User: What surface does this nanobody cover on its target, a lysozyme inhibitor of the LprI family?

Target: MIWLALFLAQADGVERTKEDEAFCSSDKSGQPYRFCMADREHARAERQLVVAFARARRAAVEQKRRIDAFRRSTGDVTLLGNPMLVLETSQRVWERSFRADCHLLGLASATGNAGTEGVTASLKCEVDRIQQRVQFLEQAF

Starting nanobody: QVQLVESGGGLVQAEGSLRLSCLVSGDTILYYTMGWYRQAPGKQREFVARITPLGGTIYADSVRGRFTISKDNSKKTLYLQMGSLQPEDTAVYYCRLSSFLGYWGQGTQVTVSS

Predicted complex (target, then binder):
């Protein structure tokens, strides 16, 4: 488990995990710490999203092969479509939507400073949306 | 489709300064976390800095205090101001946009001579 996770992180052009952890440990009582921890969660969620989508795309390719085999044996069934194209379209629409939503939430939470509560709120919003999407991608395939 | 084009690398003497730029296609710079990474010969690519859509910044410990990440949304450009450069800062520097596809630029070489 740990060995495989390290290889995937390495292949993704990866941040050094231990250096990031040391960065957040200095003062746990204030907003800089809360922002730093939210940023770490967010970076982790973004990496999980890339992995989850890559797995879902591979599953969609396999499903396309099954659909093509079925069409060859029974005739053209156009309503079955191309699951790779639908997955990519769904993912692009989803990403644009939640990034805009969380940006709006961050602006709505701001008290006139881009580096404080609004910034942290937008990151937490994105983490929540990404985690829900990862679950969806894992369950759908 | 997202395109990221880095520029501003070069040769500089120790303690010198450079500013890297990354031109970002479309309006994605408004809504996406962006960052700088670097890779020295024979080493793994490592995190340098990132900036959130609303301007929060995070730095690797090795560059904090010497480097500044910033962006100009109207110019669709991400910047890395590098000061007090040392030979160990020598690397190819990459721009990144955080997305489900994980977009990277082509890289720009920074060489710091002693």

Expert: It covers a largely helical face and a flexible-looking stretch near the N-terminus, mixing charged residues with hydrophobic patches. All structures and outcomes here are computed predictions, untested by experiment. Numbering is sequential along each chain, rather than following an antibody scheme. Each design makes one replacement in the parent, the best nanobody so far.

User: What does S to A at position 99 do?

Expert: It is predicted to impair binding. In CDR3, S99 hydrogen-bonds to target E95. Alanine lacks the hydroxyl and only grazes that residue, and the nanobody shifts, losing some packing elsewhere.

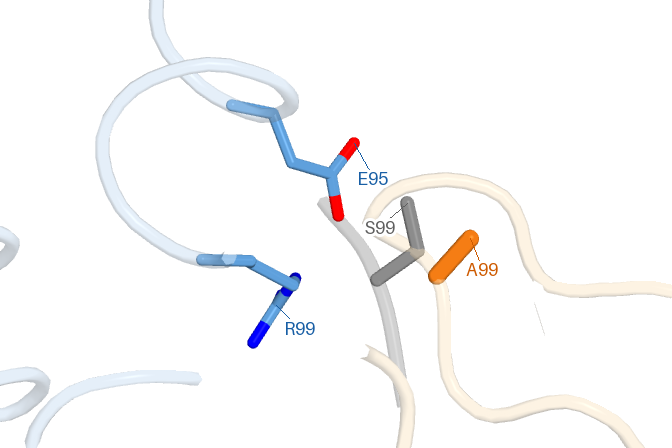
S to A at position 99 near target E95 and R99, with the old side chain gray, the new one orange and target residues blue. Only one of the repeated predictions is pictured each time, with dashes for its possible hydrogen bonds; some don't hold up in repeat predictions, and the text doesn't count them.

User: And Y to L at position 32?

Expert: Predicted affinity decreases sharply. Y32, in CDR1, lies against target E95 and R99. Leucine yields no reliable binding arrangement, perhaps because it cannot supply a broad ring beside those long side chains.

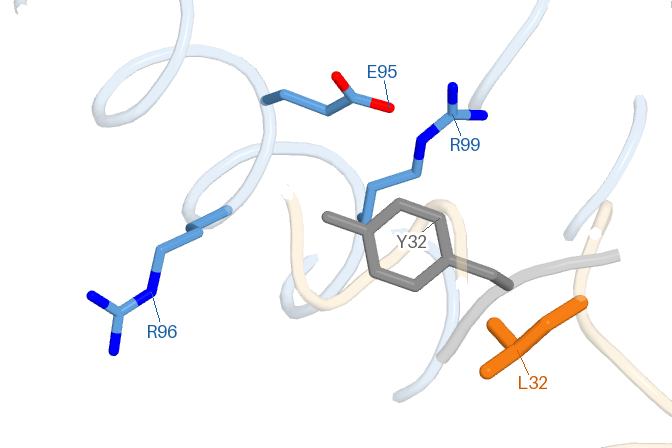
Y to L at position 32, with target E95, R96 and R99.

User: How about S to P at position 99?

Expert: This is predicted to impair binding severely, and the nanobody's placement becomes uncertain. Like alanine, proline cannot donate the hydrogen bond to target E95, and its rigid backbone may also distort CDR3.

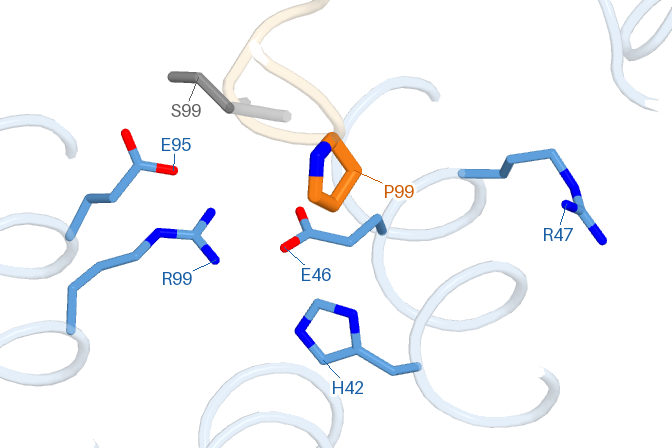
S to P at position 99, overlaid on the parent's pose near target E46, E95 and R99.

User: What happens with L to S at position 54?

Expert: There is a large decrease in predicted affinity. L54, in CDR2, nestles against target H103, G106, L107 and V119. No dependable complex emerges with serine, which is probably too small and polar for this mostly hydrophobic patch.

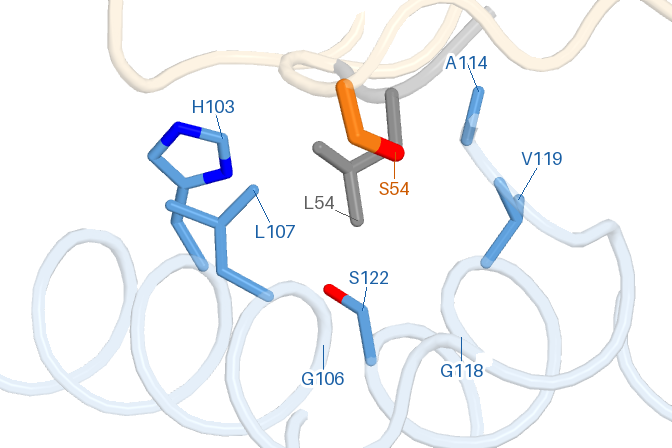
L to S at position 54, with target H103, G106, L107 and V119.

User: And R to H at position 50?

Expert: Predicted affinity decreases steeply. R50, in CDR2, forms salt bridges with target E15 and D39. Histidine is shorter and mostly neutral, which may explain why no convincing pose is found.

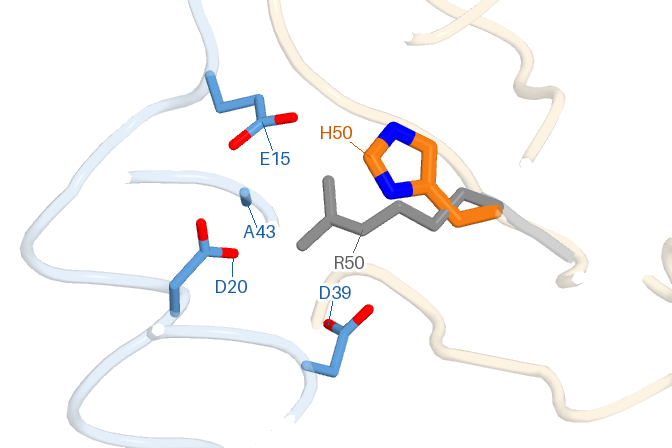
R to H at position 50, overlaid on the parent's pose near target E15, D20 and D39.

User: What about Y to F at position 31?

Expert: The replacement is predicted to impair binding. Y31, in CDR1, rests on target A100 and H103. Phenylalanine keeps both contacts and adds target R99, but the pose moves and binder T52 and F100 lose some packing. The contacts do not reveal why the hydroxyl matters.

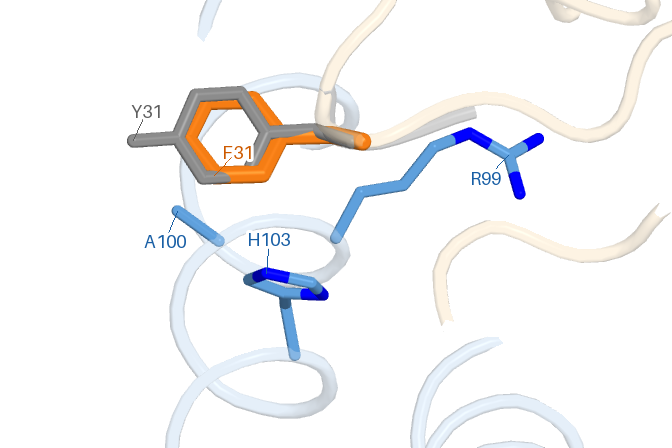
Y to F at position 31, with target R99, A100 and H103.

User: How does R to T at position 96 fare?

Expert: It is predicted to impair binding greatly. The nanobody's R96, in CDR3, makes a salt bridge with target D12. Threonine has neither the charge nor the reach for that, and the resulting pose cannot be trusted.

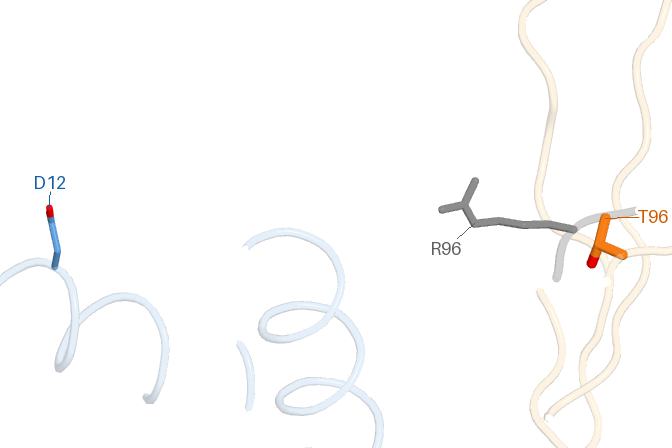
R to T at position 96, with target D12.

User: And R to I at position 50?

Expert: Predicted affinity decreases. Arginine's salt bridges to target E15 and D39 give way to glancing contact with R16 and D39. The nanobody shifts and its R96 pairs with target E15, perhaps compensating in part. Together with histidine, this suggests that the acidic patch favors a long, positive side chain.

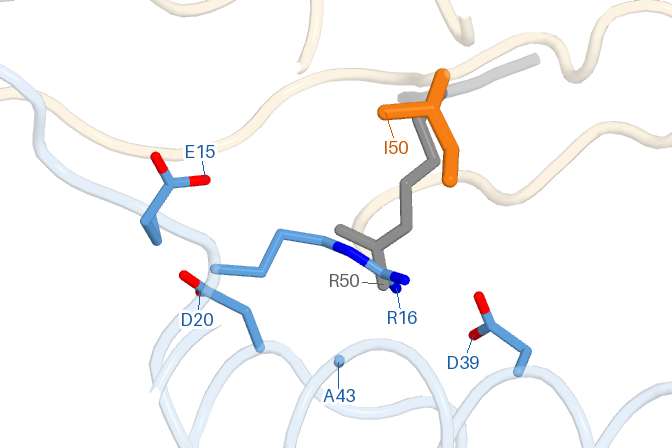
R to I at position 50, with target E15, R16 and D39.

User: What does F to R at position 100 do?

Expert: A large decrease in affinity is predicted. F100, in CDR3, sits among target L49, F53, Q91, R92 and E95, and its backbone hydrogen-bonds to E95. Arginine leaves the docking unresolved, plausibly because a flexible, charged chain suits the hydrophobic L49 and F53 poorly.

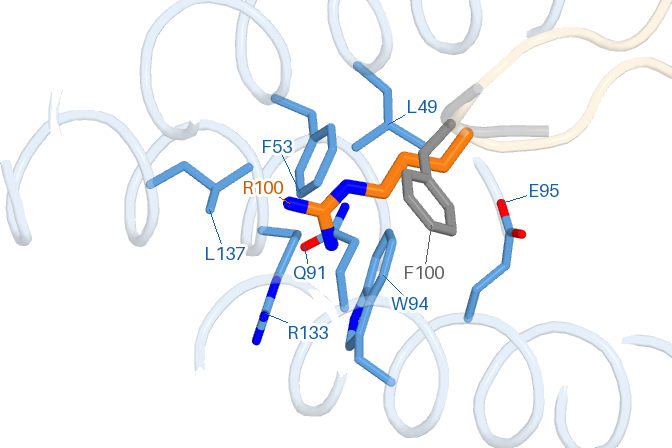
F to R at position 100, overlaid on the parent's pose near target L49, F53, Q91 and E95.

User: How about S to D at position 98?

Expert: That is predicted to impair binding. S98, in CDR3, makes a backbone hydrogen bond to target R99. With aspartate, the bond disappears and a negative charge lands near target E46. Repulsion probably contributes to the accompanying shift, in which binder F100 loses target L49.

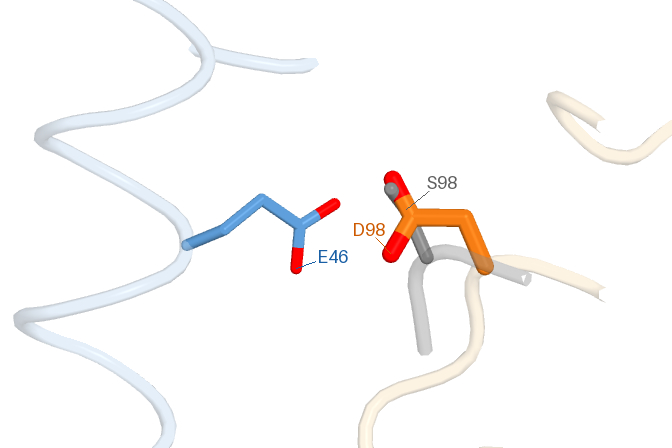
S to D at position 98, with target E46.

User: And Y to Q at position 32?

Expert: Predicted affinity decreases substantially. Tyrosine touches both target E95 and R99, whereas glutamine keeps only R99, in a displaced pose. A polar chain apparently substitutes for the ring no better than leucine does.

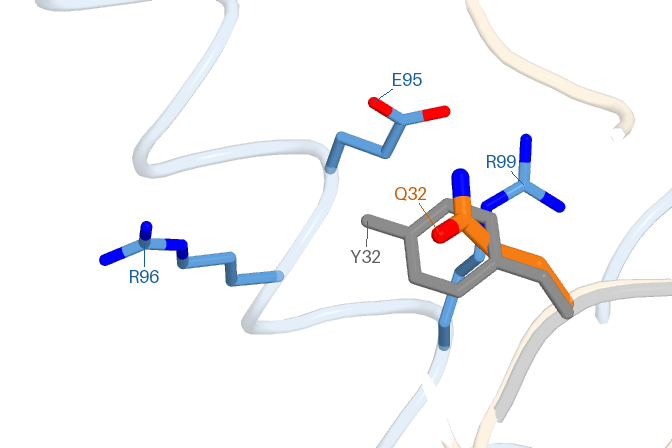
Y to Q at position 32, with target E95, R96 and R99.

User: What happens with T to N at position 52?

Expert: It is predicted to improve binding, so this design becomes the parent. T52, in CDR2, contacts target F35, V119 and L123, while asparagine touches only V119. Having fewer contacts does not explain the gain, though asparagine might suit the local loop shape better.

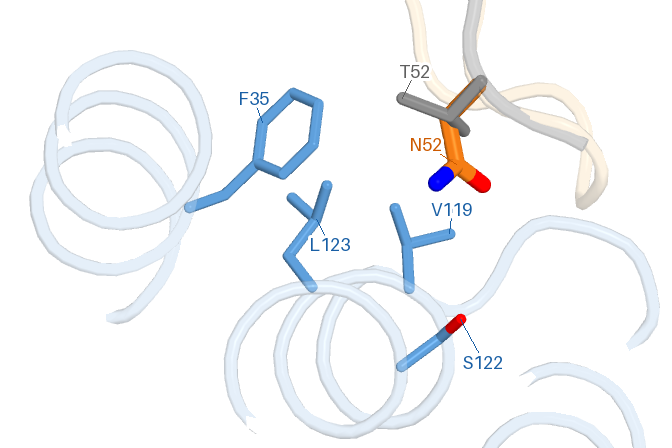
T to N at position 52, with target F35, V119 and L123.

User: What about Y to E at position 32?

Expert: Against the parent, now carrying N52, predicted affinity decreases sharply. In place of tyrosine's packing on target E95 and R99, glutamate forms a salt bridge with R99 but brings like charge close to E95. Binder S98 and F100 also lose contacts. The ring seems to matter more than a new charge pair.

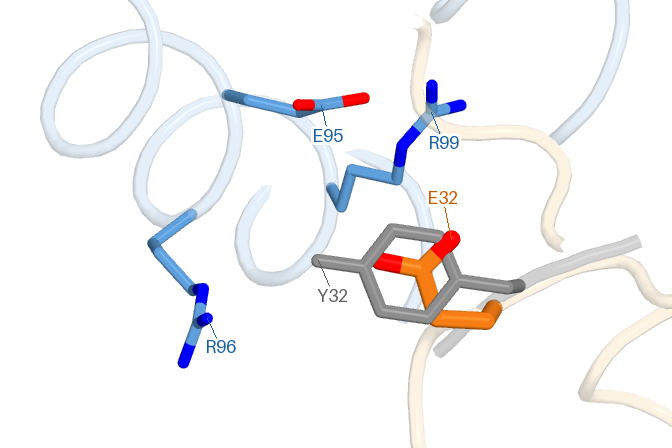
Y to E at position 32, with target E95, R96 and R99.

User: And F to L at position 100?

Expert: This is predicted to impair binding drastically. Phenylalanine spans the site from target L49 and F53 to E95, while leucine produces no credible pose. Hydrophobicity alone appears insufficient without a ring's size and flat shape.

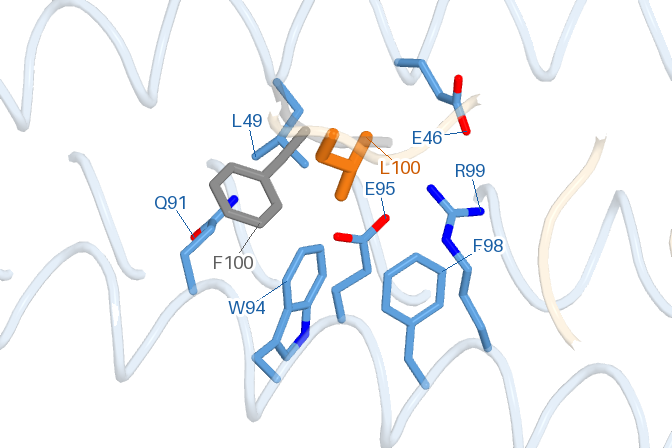
F to L at position 100, with target L49, Q91 and E95.

User: How does F to Y at position 100 fare?

Expert: Predicted affinity increases, and the replacement is kept. Tyrosine retains the packing on target L49, F53, Q91, R92 and E95, along with the backbone hydrogen bond to E95. Its hydroxyl may suit the site's polar edge, but no new contact accounts for the gain.

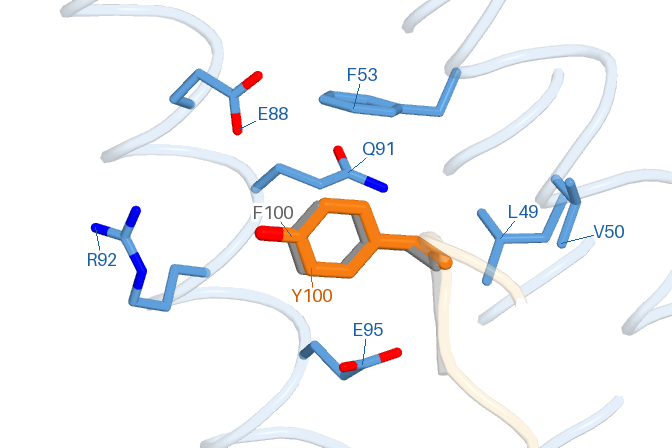
F to Y at position 100, with target L49, F53, Q91, R92 and E95.

User: Which design is best overall?

Expert: The one combining T to N at position 52 with F to Y at position 100. It has a confidently modelled interface and is predicted to improve binding over the start.

Final nanobody: QVQLVESGGGLVQAEGSLRLSCLVSGDTILYYTMGWYRQAPGKQREFVARINPLGGTIYADSVRGRFTISKDNSKKTLYLQMGSLQPEDTAVYYCRLSSYLGYWGQGTQVTVSS

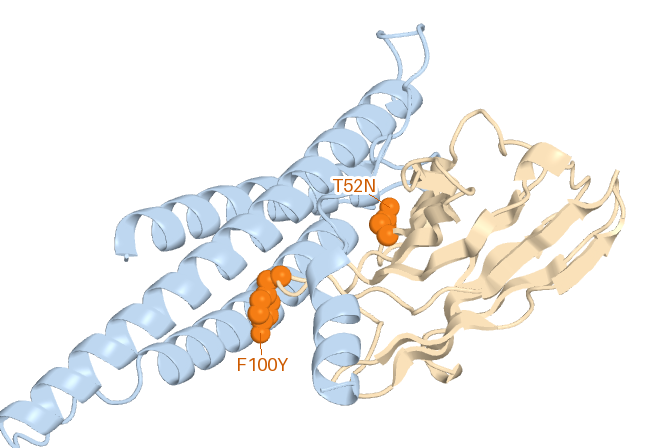
The final complex, with the target pale blue, the nanobody pale orange and the changed side chains as orange spheres.

User: What does this target want from a binder?

Expert: The predictions favor aromatic rings on the helical face: tyrosine at binder position 100 against target L49 and F53, at 32 against E95 and R99, and at 31 against A100 and H103. They favor leucine at binder position 54 for the hydrophobic patch, asparagine over threonine at 52, and serines at 98 and 99, the latter hydrogen-bonding to target E95.

Arginine is preferred at binder positions 50 and 96, though its partners near the target's N-terminus are less certain. In the final complex, R50 pairs with target D20 and D39, while binder R96 rests on target V14.

The predictions argue against removing those arginines, losing the rings at binder positions 32 and 100, putting a small polar residue at 54 or proline at 99, and placing acidic side chains beside target E46 or E95.